Side-chain replacements in a minibinder for SUS1

The starting design is a 72-residue, three-helix minibinder lying along the helices of its target, the transcription and mRNA export factor SUS1 from Eremothecium gossypii.

Target sequence: MTAKDKEALELRAQIQQHLVESGNYERISNKLAQRLLDEGWIDQVKKLTRETMEDDNTTNFSEVLKRVEPEAVSLVSANTKNEIMQQIKAFLCDILDTQ

Starting design: MKKLIKKILKRILKAFAKILKTELKKEVRALVKGEDDKIIDIAVDTVVDTLLLKGKILNAFEKKEEEEEEKN

Predicted structure:
Amino acid sequence: MTAKDKEALELRAQIQQHLVESGNYERISNKLAQRLLDEGWIDQVKKLTRETMEDDNTTNFSEVLKRVEPEAVSLVSANTKNEIMQQIKAFLCDILDTQ
Amino acid sequence: MKKLIKKILKRILKAFAKILKTELKKEVRALVKGEDDKIIDIAVDTVVDTLLLKGKILNAFEKKEEEEEEKN
């Protein structure tokens, strides 16, 4: 492990620790999960996967993923994406500005 | 079936995380001038990966699957 690799690992650990200790991990993670549940995204992904397997008559992971992934990503509502981006951005700017 | 869907969900979350990382790096660089780009990249990658891939979304999927099994 190089000195630069060790510095990166330590920085990641510090950021994760601060994310958890500030309460932002629980708050943001719970909000995102709840928004995806409430807008039916979890159920839409399950349905899309099942329908793709049936339509293509396959259970091959790579074939199913190729069809499902781009559509499932686009199913996340713009409001949910924007909200989570704003909360992550606020956390990051706070920790990076407080050098 | 449940294992396959869970694997697909993890890959979808990775793809979504990649989109968020790209957009957040641009926005954070614009807001936090003077910070090292490498530090910004590590911070964005860490927070996004932690919240999306190690967060509550996969737990919510597993809990919903458990509830469906109990009803059957």
């Amino acid at each position: 492990m190089t000195a630069k690799d060790k510095e990166a690992l330590e920085l990641r650990a510090q950021i994760q620790q601060h994310l958890v200790e500030s309460g932002n991990y629980e708050r943001i993670s719970n909000k995102l999960a709840q928004r995806l549940l409430d807008e039916g995204w979890i159920d839409q992904v399950k349905k899309l996967t099942r329908e793709t397997m049936e339509d293509d008559n396959t259970t091959n992971f790579s074939e199913v993923l190729k069809r499902v992934e781009p559509e499932a990503v686009s199913l996340v509502s713009a409001n949910t994406k924007n909200e989570i981006m704003q909360q992550i951005k606020a956390f990051l700017c706070d920790i990076l500005d407080t050098q | 079936m449940k294992k396959l869907i869970k694997k697909i969900l993890k890959r979808i979350l990775k793809a979504f995380a990649k989109i968020l990382k790209t957009e957040l790096k641009k926005e954070v660089r614009a807001l936090v001038k003077g910070e090292d780009d490498k530090i910004i990249d590590i911070a964005v990658d860490t927070v996004v990966d932690t919240l999306l891939l190690k967060g509550k979304i996969l737990n919510a999927f597993e809990k919903k699957e458990e509830e469906e099994e109990e009803k059957n």

Binder helix 1 runs from target M53 and F61, past W41, to M85 and K89, and the following loop reaches target C93 and L96. Helix 2 follows the target from L11 to Y25, and helix 3 continues from target E26 to K46. All structures and binding outcomes here are computed, with nothing measured. Each mutant carries binder replacements made on the working design, meaning the best so far.

1. The binder bearing E23D and N59D is predicted to engage the target about as tightly as the starting design, which stays in place. The shorter acid at 23 still pairs with target K81 and touches M85, while position 59 has no steady contact either way.

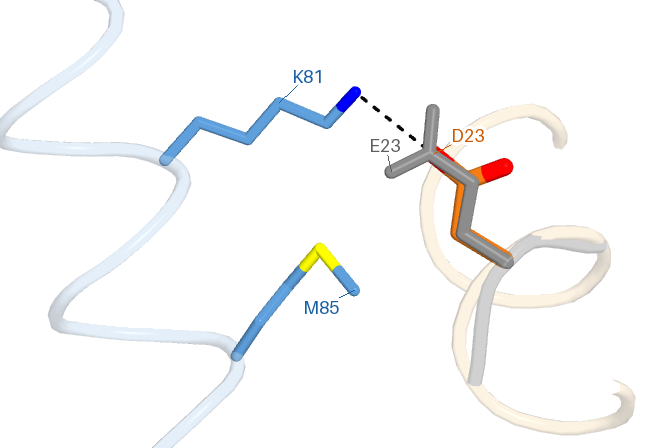
E23D beside target K81 and M85, with the old side chain gray, the new one orange and target residues blue. Throughout, dashed lines are the polar contacts of just the one model drawn; the description keeps to bonds found in a majority of the models.

2. Upon K56R and E65L, the modelled complex forms more readily, and this mutant becomes the working design. R56 keeps the salt bridge to target E26, adds packing against Y25 and hydrogen-bonds to N30, as suits a broad guanidinium group with several donors. L65 trades a salt bridge with target K46 for packing against it. Either replacement could account for the gain.

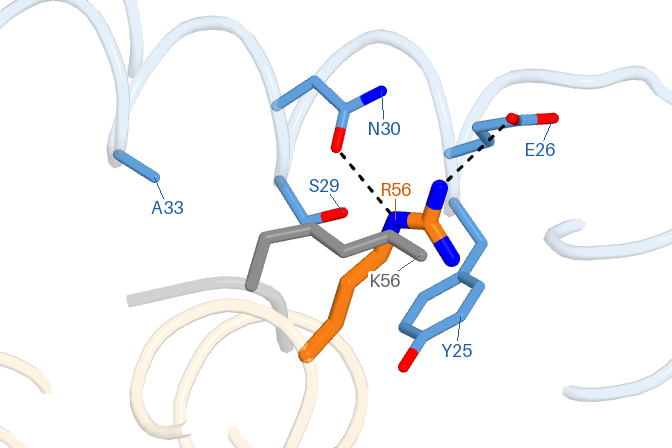
K56R with target Y25, E26, S29 and N30.

3. Little effect on affinity is expected from L20V, V32Y and V47A, so the working design stands. Y32 adds hydrogen bonds to target D97 and the C93 backbone, and V20 still meets target M85. A47 keeps target F91 but loses L19 and L92, so gains and losses may cancel.

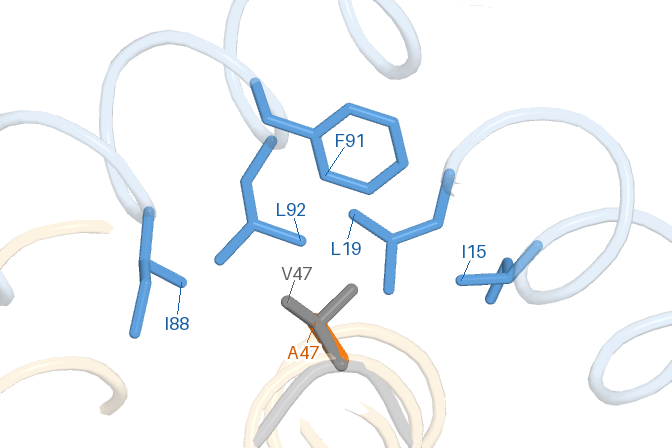
V47A among target L19, F91 and L92.

4. With L51F and F61L, the binder is predicted to hold the target less tightly, and both are dropped. F51 exchanges target L19 for S29, while binder L61 no longer reaches target W41. A ring may fit poorly at 51, though the two effects are not separated here.

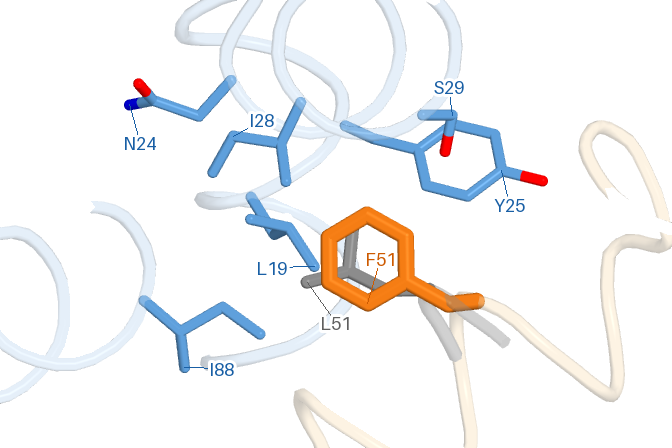
L51F against target L19, Y25, I28, S29 and I88.

5. Upon E23I, K38Y and F61I, the complex is expected to form less readily, and none is kept. Y38 removes a like-charge pairing with target K4 and bonds to its backbone. However, I23 forfeits the salt bridge to target K81, and I61 retains target I42 but loses L36, L37 and W41. Those losses plausibly dominate.

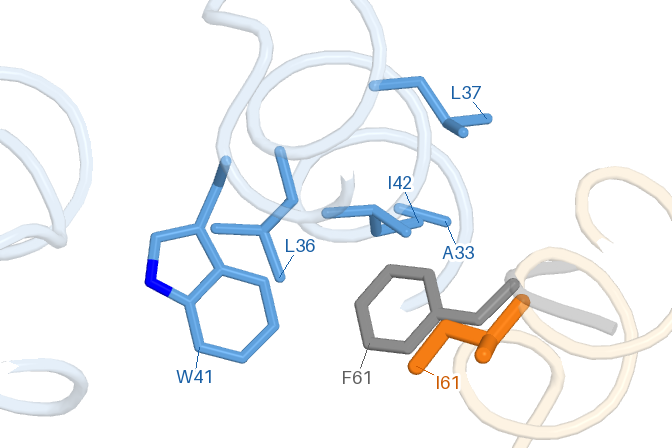
F61I beside target L36, L37, W41 and I42.

6. The predicted effect of K7R, V32Y and V47A on affinity is slightly beneficial, and all three are carried forward. R7 rests against target F61 as lysine did, Y32 again bonds to target C93 and D97, and A47 keeps only target F91. This mutant differs from mutant 3 in having R7 and retaining L20, but the contacts do not explain its small edge.

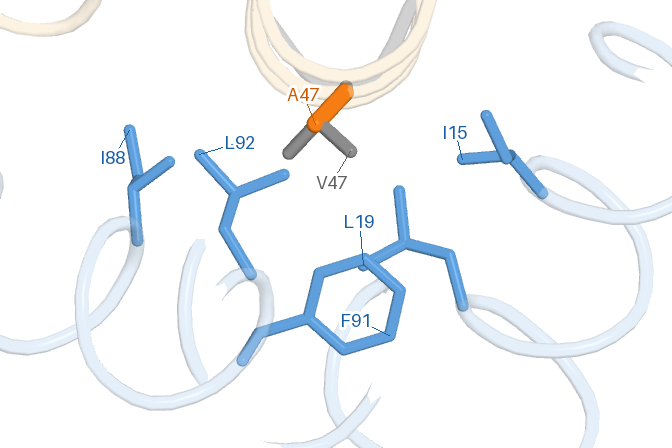
V47A with target I15, L19, I88, F91 and L92.

7. The binder bearing Y32V, I42E and L65V is predicted to engage less tightly and is set aside. Binder E42 gains a salt bridge to target R12, but V32 cannot make the tyrosine's hydrogen bonds, and V65 loses target K46. The new charge pair apparently does not make up for these losses.

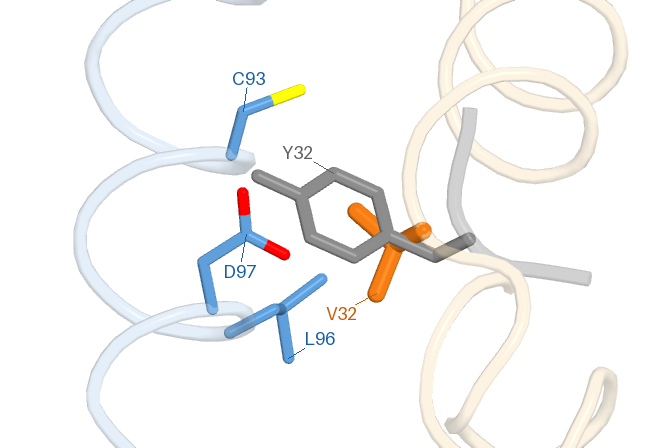
Y32V next to target C93, L96 and D97.

8. Upon F16V, I19S and R56Q, the modelled complex forms far less readily, leaving the working design unchanged. V16 gives up target L32, V76 and K81 for V73, and position 19 remains marginal. Q56 keeps target S29 but loses Y25, the E26 salt bridge and the N30 hydrogen bond. Weakening two separate patches at once may explain so large a drop.

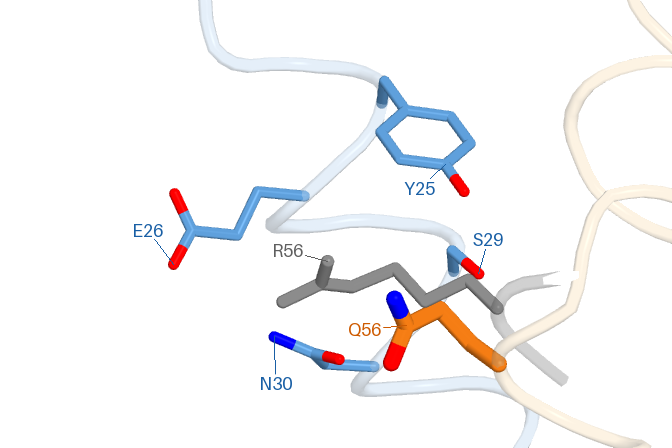
R56Q beside target Y25, E26, S29 and N30.

9. The computed effect of R11V, E23W and R56Y on affinity is detrimental, and they are discarded. V11 keeps target L65 but loses target F61. Both new rings pack against the target, and Y56 still bonds to its N30, yet the salt bridges to target K81 and E26 are gone. Aromatic bulk seems a poor substitute for these charges.

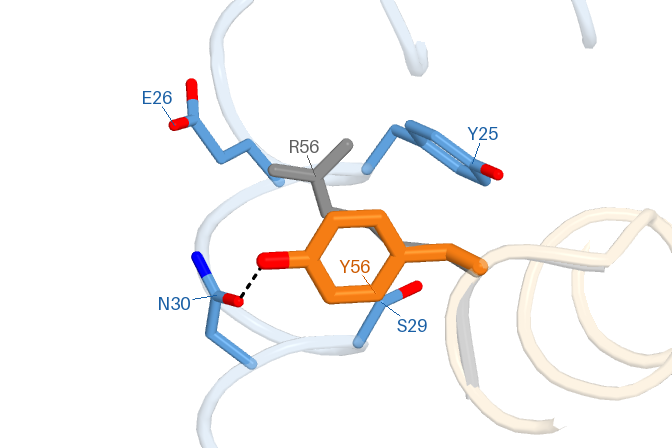
R56Y with target Y25, E26, S29 and N30.

10. With L9I, Y32L and T50S, the binder is predicted to grip less tightly than the working design, which remains. I9 holds target W41 but loses I42 and V45. L32 packs without hydrogen bonds, and S50 loses the bond to target Q16 while only grazing L19 and Y25. Any of these could contribute.

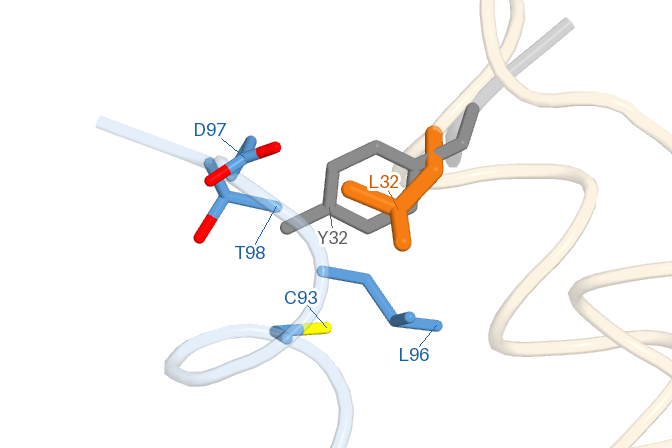
Y32L near target C93, L96, D97 and T98.

11. Upon I8L and L9V, the complex is expected to form about as readily, and neither is adopted. L8 adds target T49 and V64, while V9 withdraws from target I42 and V45. Extra packing at one position may offset the loss next door.

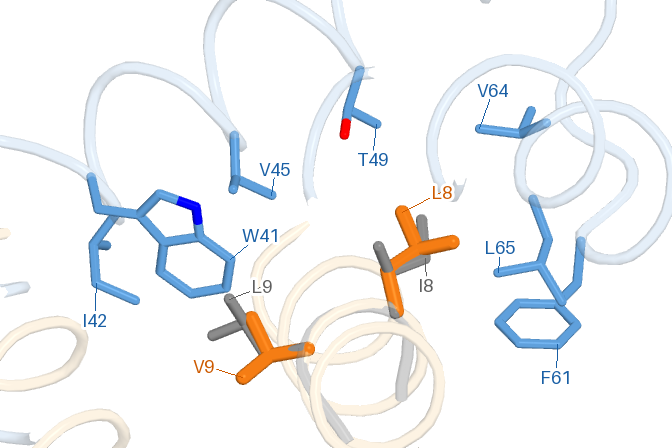
I8L and L9V along target W41, I42, V45, T49 and V64.

12. No appreciable change in affinity is predicted for E35N, I39M and A43Y, so they are left behind. Positions 35 and 39 stay peripheral. Y43 reaches target L11, I15, I95 and L96, and the contacts leave it unclear why this added packing brings no benefit.

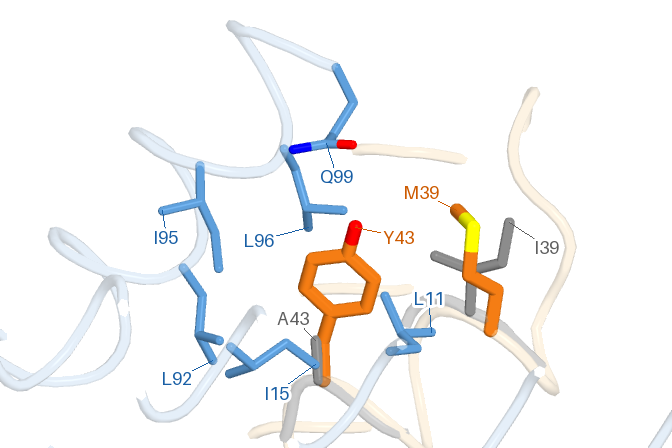
A43Y and I39M by target L11, I15, I95 and L96.

13. The binder bearing L4A, R7L and L65K is predicted to engage far less tightly and is not kept. L7 still meets target F61, but A4 scarcely reaches that ring or M53, and neighbouring binder I5 loses target K46 and T49. K65 barely contacts the like-charged target K46. Loosened packing at the start of helix 1 and charge repulsion are both plausible causes.

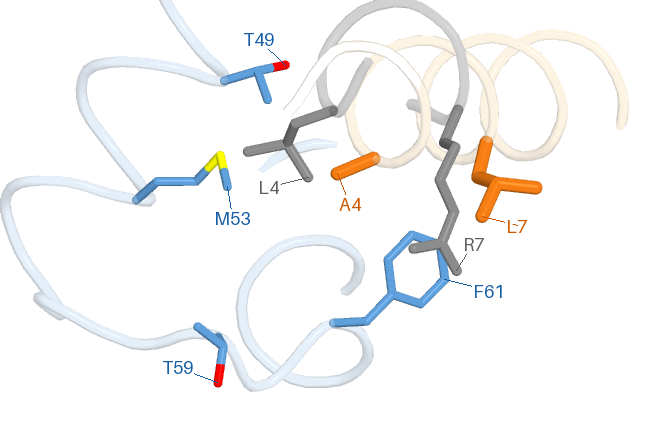
L4A and R7L with target T49, M53 and F61.

14. Upon R7K and L9I, the modelled complex forms about as readily, and the working design stays. Either basic residue at 7 lies against target F61. I9 again loses target I42 and V45, now without evident cost, which suggests that Y32L or T50S mattered more in mutant 10.

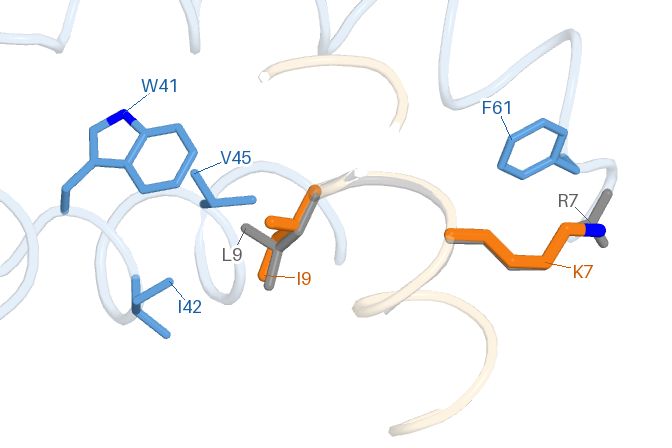
L9I and R7K beside target W41, I42, V45 and F61.

15. The expected effect of I5Y, L51I and E68Q on affinity is slightly beneficial, and all three enter the working design. Y5 keeps target K46 and T49, and I51 exchanges target Y25 for S29. Binder E68 paired with target K46 but sat near the acidic D43, whereas neutral Q68 hydrogen-bonds to both. Relieving that repulsion may help, although it is not tested alone.

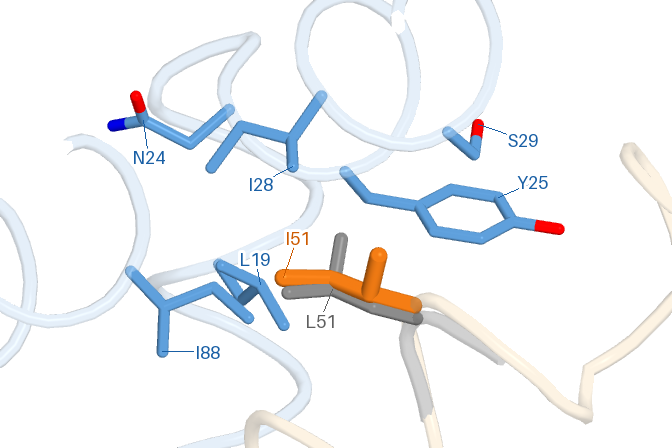
L51I among target L19, Y25, I28, S29 and I88.

16. With L4F and F61L, the binder is predicted to engage about as tightly, and neither is retained. F4 loses target M53 but spreads onto T49, T59, N60 and V64. Binder L61 again loses target W41, and its apparent tolerance here points toward L51F as the liability in mutant 4.

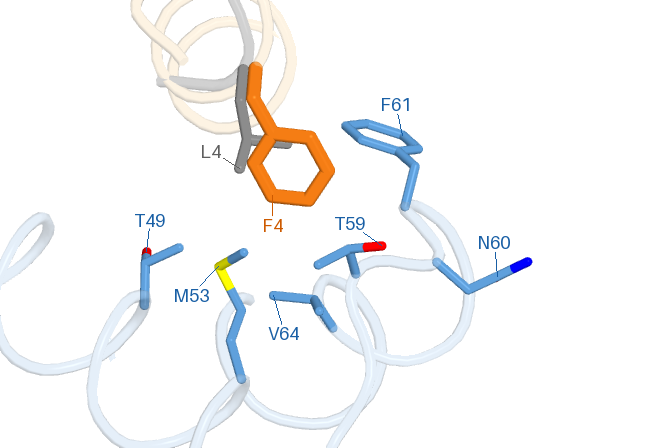
L4F with target T49, M53, T59, N60, F61 and V64.

17. Upon I51V, K54G and I57V, the complex is computed to form about as readily, so the working design holds. V51 loses target L19, V57 loses target L32 and A33, and G54 makes a backbone hydrogen bond to target Y25. This stretch seems to tolerate smaller side chains.

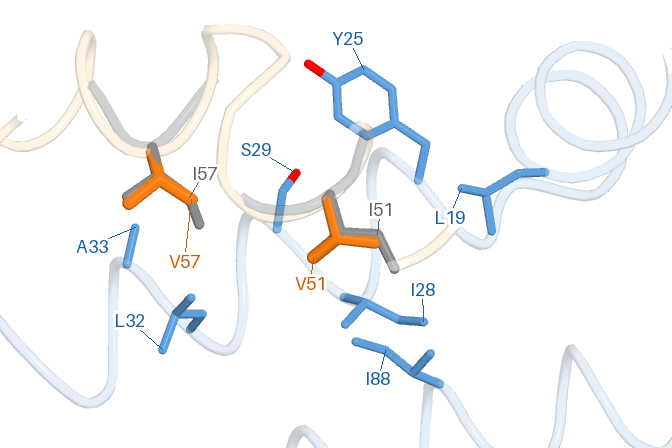
I51V and I57V near target L19, I28, S29, L32 and A33.

18. Essentially no effect on affinity is expected from I8L and L31E, and they are not taken up. L8 adds target V64 and L65, and E31 forms a salt bridge with target K89. The contacts do not explain why these additions fail to help.

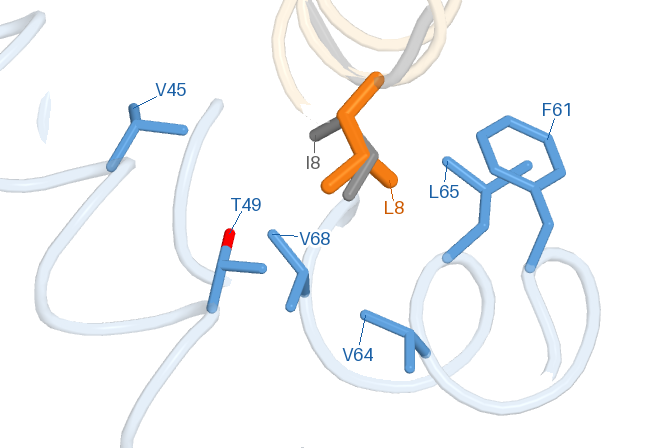
I8L against target T49, F61, V64 and L65.

The best design overall is mutant 15, which carries I5Y, K7R, V32Y, V47A, L51I, K56R, E65L and E68Q. It is predicted to bind far better than the start, with a confidently modelled interface.

Final design: MKKLYKRILKRILKAFAKILKTELKKEVRALYKGEDDKIIDIAVDTAVDTILLKGRILNAFEKKLEEQEEKN

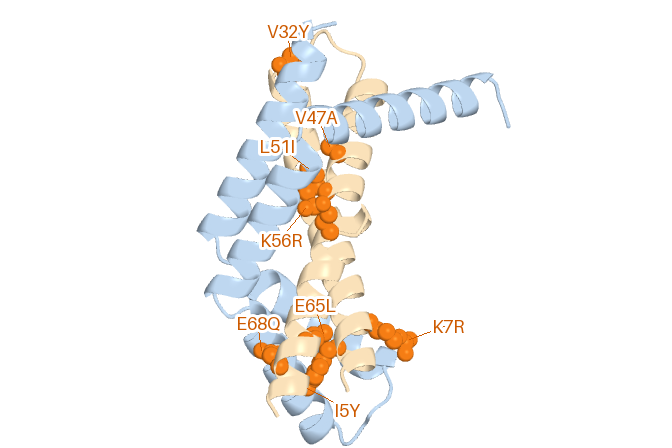
The final complex, with the target pale blue, the binder pale orange and side chains that differ from the start as orange spheres.

For this target, the predictions favor a hydrophobic face on binder helix 1, with a large side chain at 4 against target F61, aliphatic residues at 8, 9 and 12, and phenylalanine at 16 near target V76. They also favor specific polar partners: an acid at 23 for target K81, tyrosine at 32 for target C93 and D97, threonine at 50 for target Q16, and arginine at 56 for target Y25, E26 and N30. Near target D43 and K46, the preferred designs use uncharged residues, leucine at 65 and glutamine at 68. Binder position 51 suits an aliphatic side chain, and 61 accepts phenylalanine or, apparently, leucine.

Because replacements come in groups, these assignments are inferences. The predictions argue against shrinking binder 4 or 16, removing the charges at 23 and 56, or placing a ring at 51 or lysine at 65. Extra contacts at 8, 31 and 43 bring no evident predicted gain, so preserving the existing anchors appears to matter more than enlarging the interface.